# Mutational analysis of a minibinder against a DUF3343 protein

The target is a DUF3343 domain-containing protein from a Planctomycetota bacterium.

Target sequence: MVRGVVLFHTIHDLFRLEAELKRLGIATKAIPTPRELSSDCGSALAFDPAHLNAVRKAVEALKLETEGIAQIDH

Starting binder sequence: MLSRAERAREAELKSLLTTVFLLFREMVREAREHPDPRAEYRKALRQLRRDVAEVLAGVPPGTAARLIGEVLAALAAQ

Predicted structure:
């Protein structure tokens, strides 16, 4: 199953994106950063890849400095 | 008695703390299955300390302790 993830430096940025995506009706889940994406600790927001363009736009609209947006196969 | 603005701010802080503690719980669960669990527990604790410090920056110590207690009590009741 392919999942989208947004990677964050801070909990505040994760919280901001989570709130905006909820407002748009896009389901998300806060998870630890998947180990295949980083050996360091971190946090990520998981989402259905069908929403990728909306998630990109939300990140841009909020002017978030994320560590990136990736797709993973679990 | 707290103002409306103060209640909203405390609710936000509790939501952030809840996310932090749930993430920590997941990191601990994953650490148990790791080839080096002790190193992974240390990583989880470092991240917890960073995240809590971020959320509670500028919050008076008495308020911080109360909010942490309230969030932990709510999570324990689930």
């Amino acid at each position: 199953m392919v999942r989208g993830v947004v990677l964050f430096h801070t909990i505040h940025d994760l919280f901001r994106l989570e709130a905006e995506l909820k407002r748009l009706g896009i389901a998300t889940k806060a998870i630890p950063t998947p180990r295949e994406l980083s050996s360091d600790c971190g946090s990520a927001l998981a989402f259905d890849p069908a929403h990728l363009n909306a998630v990109r736009k939300a990140v841009e609209a909020l002017k978030l400095e994320t560590e990136g947006i990736a797709q993973i196969d679990h | 008695m707290l103002s409306r603005a103060e209640r909203a701010r405390e609710a936000e802080l509790k939501s952030l703390l809840t996310t932090v503690f749930l993430l920590f719980r997941e990191m601990v669960r994953e650490a148990r299955e790791h080839p080096d669990p002790r190193a992974e527990y240390r990583k989880a604790l470092r991240q917890l300390r960073r995240d809590v410090a971020e959320v509670l920056a500028g919050v008076p110590p008495g308020t911080a302790a109360r909010l942490i207690g309230e969030v932990l009590a709510a999570l324990a009741a689930q």

All structures and binding effects described here are computed predictions, not measurements.

## 1. A31G

In the starting design, the first parent, A31 of helix 1 only grazes target R35. The glycine mutant is predicted to bind far worse and has no reliable bound model. So slight a contact hardly explains this; glycine may instead destabilize the helix.

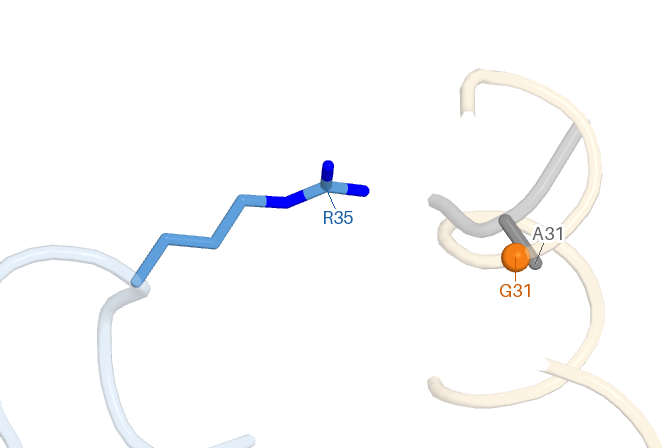
A31G near target R35, with the old side chain gray, the new residue orange and the target blue. Each close-up shows one of several predicted models, with close polar atoms joined by dashes; some don't hold up in repeat predictions, and the text doesn't count them.

## 2. L16Q

L16, on helix 1, rests against target H12 and F15. With glutamine the design is predicted to bind better, and it becomes the parent. Q16 keeps only F15, which now meets binder T19 and V20 instead of E12 and S15, while V20 leaves target I11. The helix may settle more favorably against the aromatic ring.

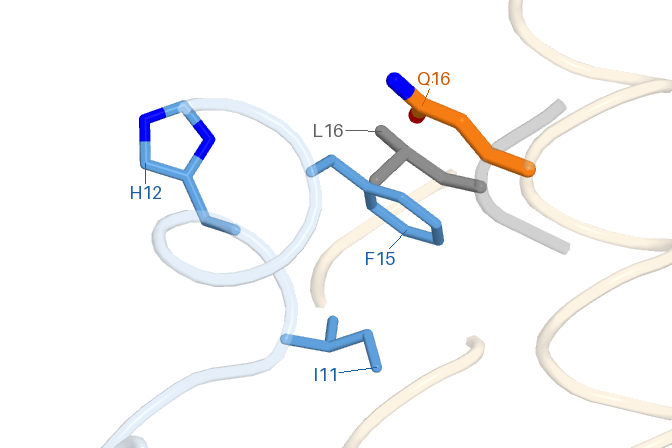
L16Q with target I11, H12 and F15.

## 3. M27F+E40R+R46N

M27 on helix 1 touches target P32; on helix 2, E40 forms a salt bridge with target R35 and R46 has no stable partner. The mutant is predicted to bind worse. Although F27 extends to target C41 and G42, and R40 reaches S39 and C41, the R35 bridge disappears and binder Q47 loses target G42. These losses may outweigh the gains.

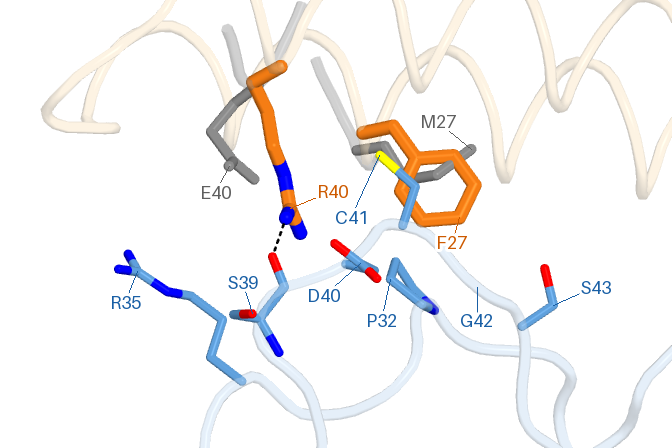
M27F+E40R near target P32, R35 and S39 to S43.

## 4. V59T

V59 lies in a binder loop, without lasting target contact. Predicted binding is essentially unchanged, and the parent stays. Threonine finds no partner either.

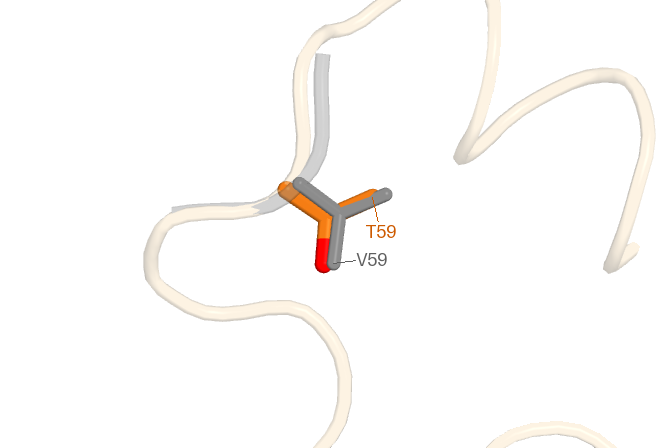
V59T, with no target residue close enough to draw.

## 5. R38E

This mutation reverses the charge of R38, a helix 2 residue with no regular target contact. The mutant is predicted to bind about as well and is not kept. E38 also stays off the interface, where its charge probably matters little.

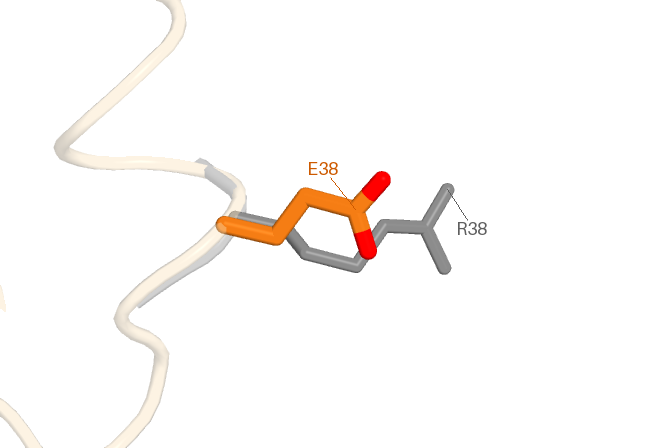
R38E, with no target residue nearby.

## 6. R46Q

R46 on helix 2 makes no persistent contact with the target. Glutamine leaves predicted binding much the same and is not adopted. It too is unengaged, suggesting that the arginine is dispensable.

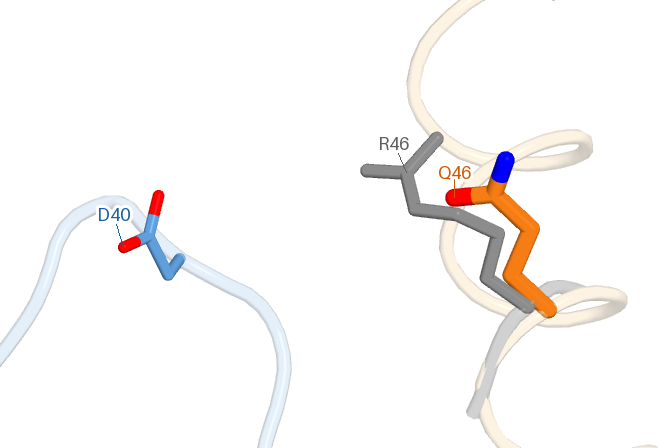
R46Q with target D40.

## 7. Q16Y+E30Y+E54Y

On helix 1, Q16 touches target F15 and E30 touches P32; on helix 2, E54 hydrogen-bonds to the backbone of target I11 and H12. Far worse binding is predicted. The tyrosines all find contacts, and Y54 bonds to target H12, but the backbone bonds vanish. Losing the carboxylate is a plausible cause, though not isolated here.

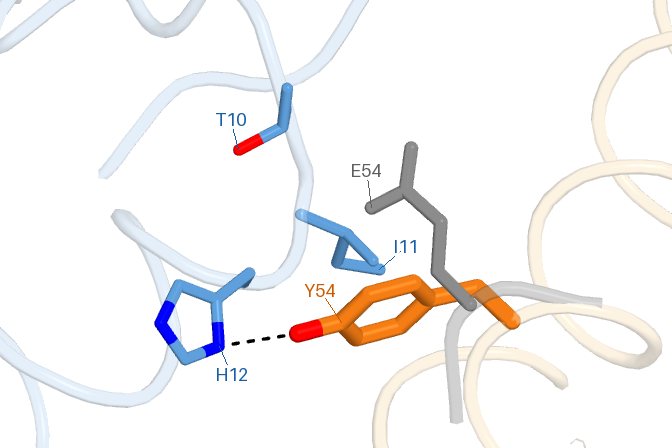
E54Y beside target T10, I11 and H12.

## 8. Q47R

Q47, on helix 2, lies against target G42 and hydrogen-bonds to its backbone and to S43. The mutant is predicted to bind worse. R47 still touches G42 but makes neither bond, so it may bring a charge against this loop without compensation.

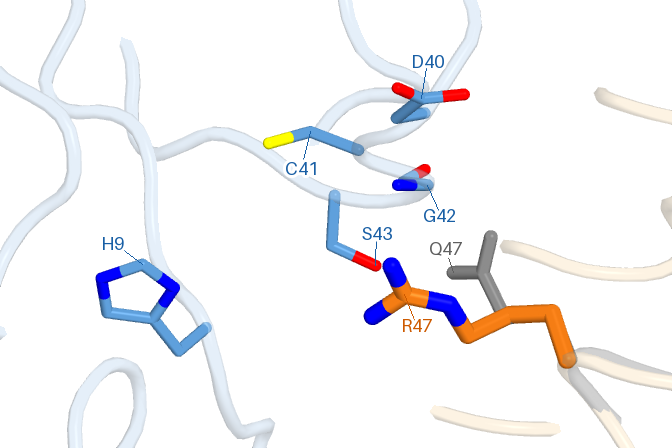
Q47R with target H9 and D40 to S43.

## 9. M27K+E54S+V55A

M27 contacts target P32, E54 holds the target's I11 and H12 backbone, and its helix 2 neighbor V55 brushes target I11 and F15. This combination is predicted to bind far worse. K27 bonds to the target G42 backbone, but binder Q47 loses its hydrogen bonds, and S54 and A55 scarcely reach the target. Serine is probably too short to replace glutamate.

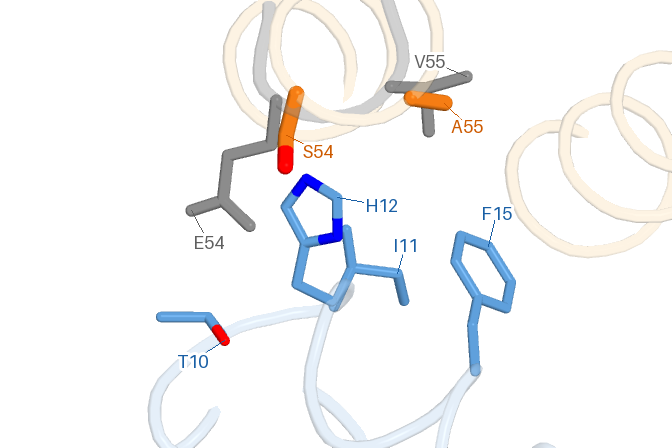
E54S+V55A near target T10, I11, H12 and F15.

## 10. L23Y+E30D+Q47N

L23, on helix 1, sits on the target strand at A30, I31 and P32; E30 touches target P32, and Q47 bonds to target G42 and S43. Predicted binding is far worse. No dependable complex emerges, so crowding by tyrosine and the shorter reach of the other two residues are only possible explanations.

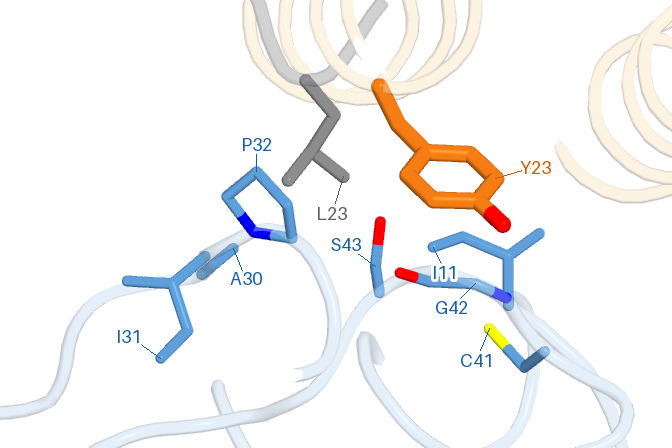
L23Y with target I11, A30 to P32 and C41 to S43.

## 11. E30Q+Q47F+V59T

E30 touches target P32, Q47 bonds to target G42 and S43, and V59 lies off the interface. The mutant is predicted to bind better, and all three mutations pass into the new parent. Q30 retains P32, F47 covers target C41 and G42, and binder R50 gains a bond to the target D40 backbone, although binder E54 loses one to the target H12 backbone.

Because glycine leaves its backbone exposed, an aromatic ring may fit closely enough to repay the lost hydrogen bonds. V59T alone has little effect, but the shares of E30Q and Q47F are not separated.

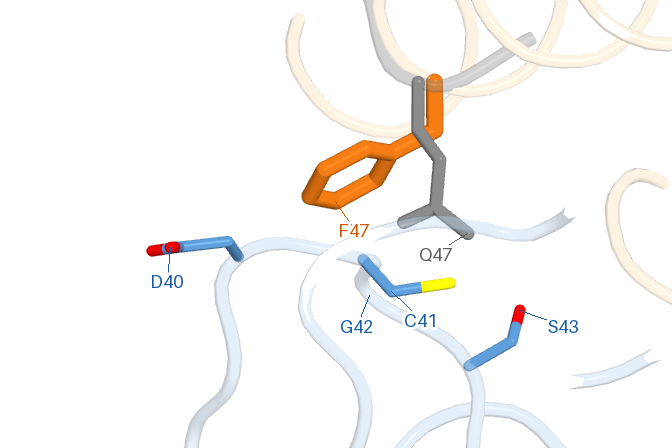
Q47F against target D40, C41, G42 and S43.

## 12. L23Q+Q30F+F47Y

In this parent, L23 contacts target A30, I31 and S43, Q30 meets P32, and F47 covers C41 and G42. The three mutations together are predicted to bind far worse. Each new residue hydrogen-bonds to the target, at A30, R35 and S39 respectively, but binder V20 loses target F15 and E54 loses target I11. Polar contacts seem a poor exchange for nonpolar packing.

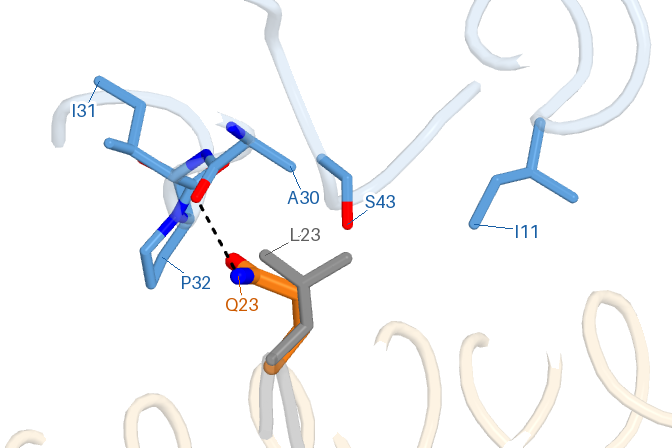
L23Q among target I11, A30 to P32 and S43.

## 13. L23Y+M27F+R50F

L23 and M27 lie along the target's A30 to P32 strand, while R50 on helix 2 bonds to the target D40 backbone. The prediction is for far worse binding. Y23 moves from the strand to target G42 and S43, F27 stays on P32, and F50 has no lasting partner. Tyrosine may be too large for the leucine site, and the lost bond may add to the cost.

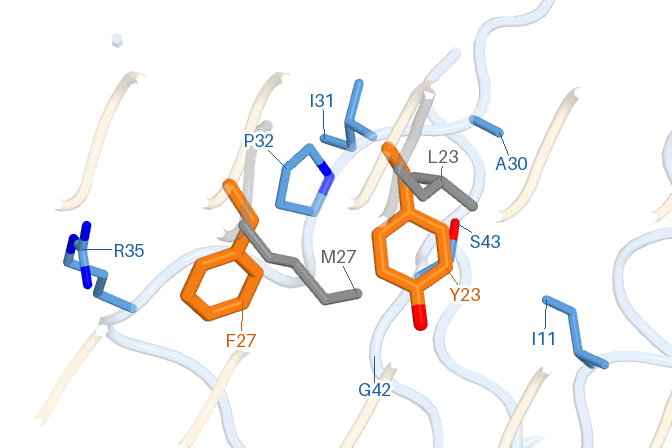
L23Y+M27F near target A30 to P32, G42 and S43.

## 14. T19I+E26D+E54D

On helix 1, T19 touches target F15 and E26 touches P32; E54 rests on target I11 and has a backbone hydrogen bond with H12. This mutant is predicted to bind worse. Most of these contacts survive, but D54 leans on H12 instead of I11, and binder V20 leaves F15. The shorter acid may lack the necessary reach.

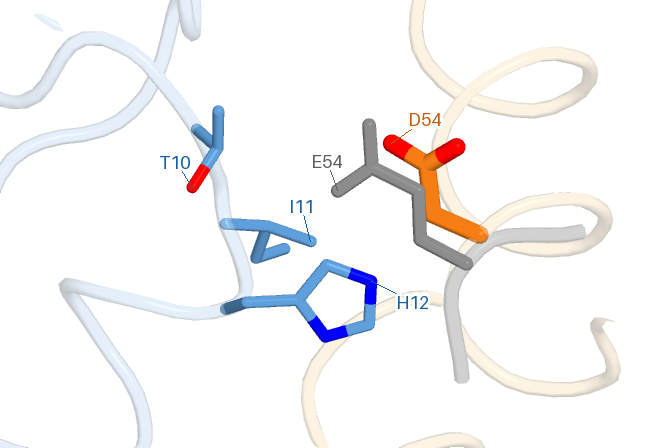
E54D beside target T10, I11 and H12.

## 15. Q30L

Q30, late in helix 1, contacts target P32. Leucine is predicted to bind about equally, so glutamine stays. L30 keeps P32 and adds a backbone hydrogen bond with target R35, suggesting that the side-chain amide is not essential.

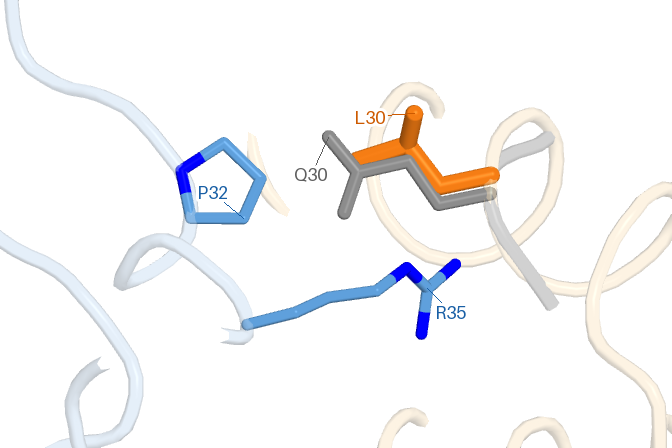
Q30L with target P32 and R35.

## 16. L23D+Q30Y+D51L

L23 and Q30 contact the target strand, and D51 on helix 2 touches target I11. Binding is predicted to be far worse, with no trustworthy placement of the binder. Burying aspartate against the strand would probably be costly, but there are no contacts to confirm this.

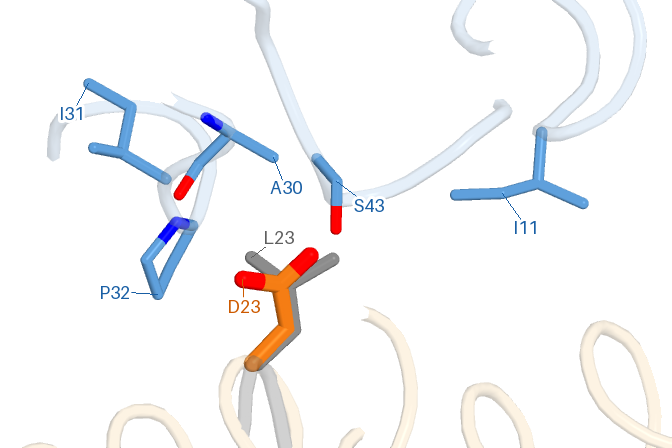
L23D, laid onto the parent's pose, with target I11, A30 to P32 and S43.

## 17. L23E+Q30R+E54L

L23 meets target A30, I31 and S43, Q30 meets P32, and E54 engages I11 and H12. The mutant is predicted to bind far worse. E23 abandons A30 and I31 for target G42 and S43, R30 bonds to the target T33 backbone but approaches the positive R35, and L54 only skims I11. Lost packing, charge repulsion and the missing H12 bond could all contribute.

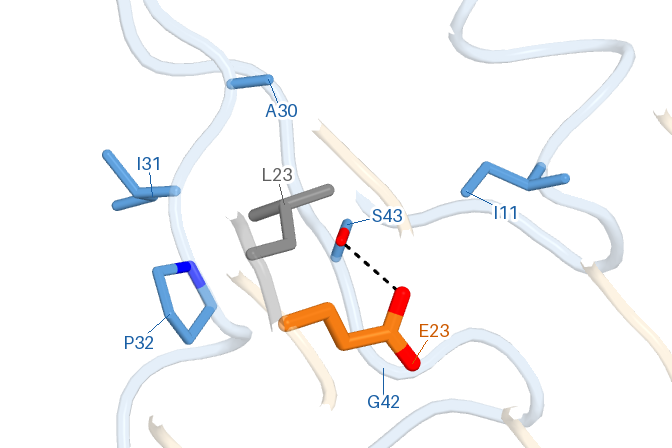
L23E with target I11, A30 to P32, G42 and S43.

## 18. Q16I+T19V+E33D

On helix 1, Q16 and T19 both touch target F15, while E33 has no consistent contact. Here predicted binding is far worse. I16 reaches target I11 and F15, but V19 makes only glancing contacts, binder V20 returns from F15 to I11, and binder F47 loses target G42. This partly resembles the starting arrangement, suggesting that the helix slips back.

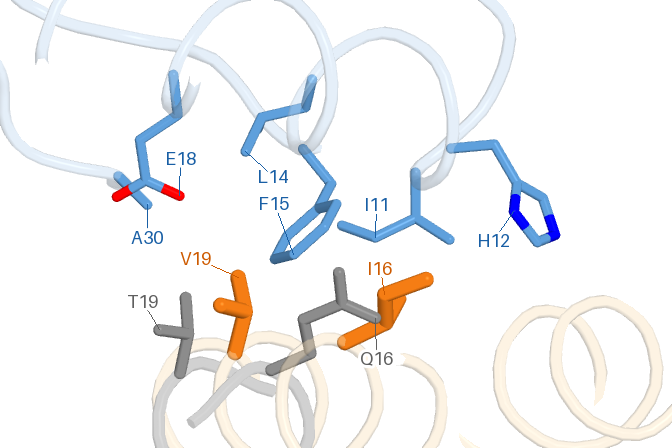
Q16I+T19V near target I11, H12, L14, F15, E18 and A30.

## 19. L23F+E26V+F47Y

L23 and E26 rest on the target strand, and F47 on target C41 and G42. The mutant is predicted to bind far worse and yields no credible complex. Contacts cannot explain the result, but it fits the idea that position 23 has little room for a ring, even a nonpolar one.

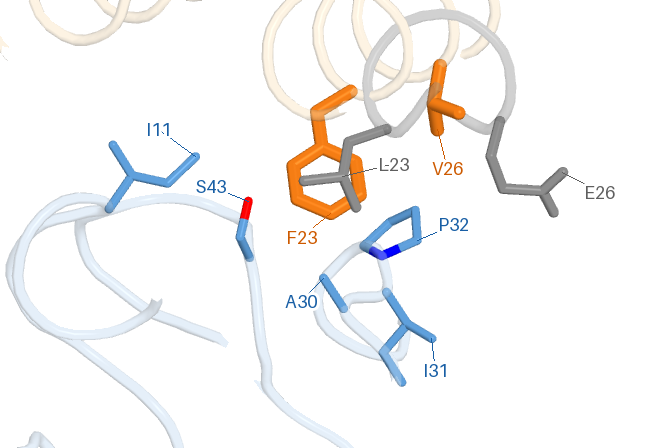
L23F+E26V with target I11, A30 to P32 and S43.

## What the predictions favor

The best design is mutant 11, carrying L16Q+E30Q+Q47F+V59T, and it is predicted to bind far better than the start.

Final sequence: MLSRAERAREAELKSQLTTVFLLFREMVRQAREHPDPRAEYRKALRFLRRDVAEVLAGTPPGTAARLIGEVLAALAAQ

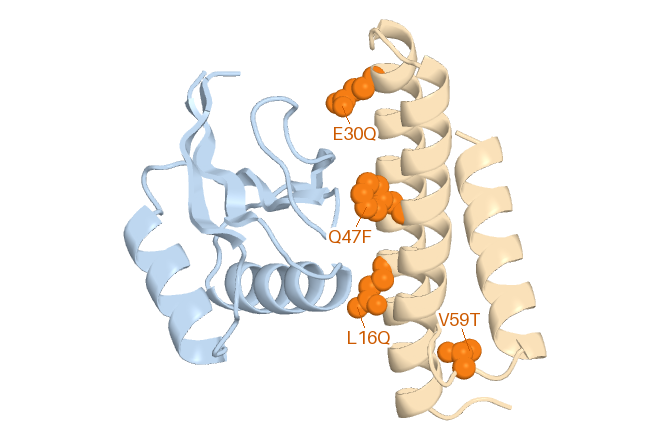
The final complex, with the target pale blue, the binder pale orange and side chains that differ from the start as orange spheres.

On binder helix 1, the predictions favor Q16, T19 and V20 around target F15, and a medium-sized aliphatic side chain, leucine, at position 23 against target A30 and I31. Every mutant with an aromatic, polar or acidic residue at 23 is predicted to bind far worse, though each also carries other mutations. Binder E26, M27 and Q30 surround target P32, with leucine equally acceptable at 30. Glycine at binder position 31 is best avoided.

On helix 2, they favor phenylalanine at 47 over target C41 and G42, at least alongside Q30, and disfavor arginine there. Binder R50 reaches the target D40 backbone, D51 touches target I11, and glutamate at 54 spans target I11 and H12; all combinations replacing that glutamate fare worse. Binder positions 38, 46 and 59 tolerate the single mutations tried. Overall, the models favor preserving close packing over adding hydrogen bonds at its expense.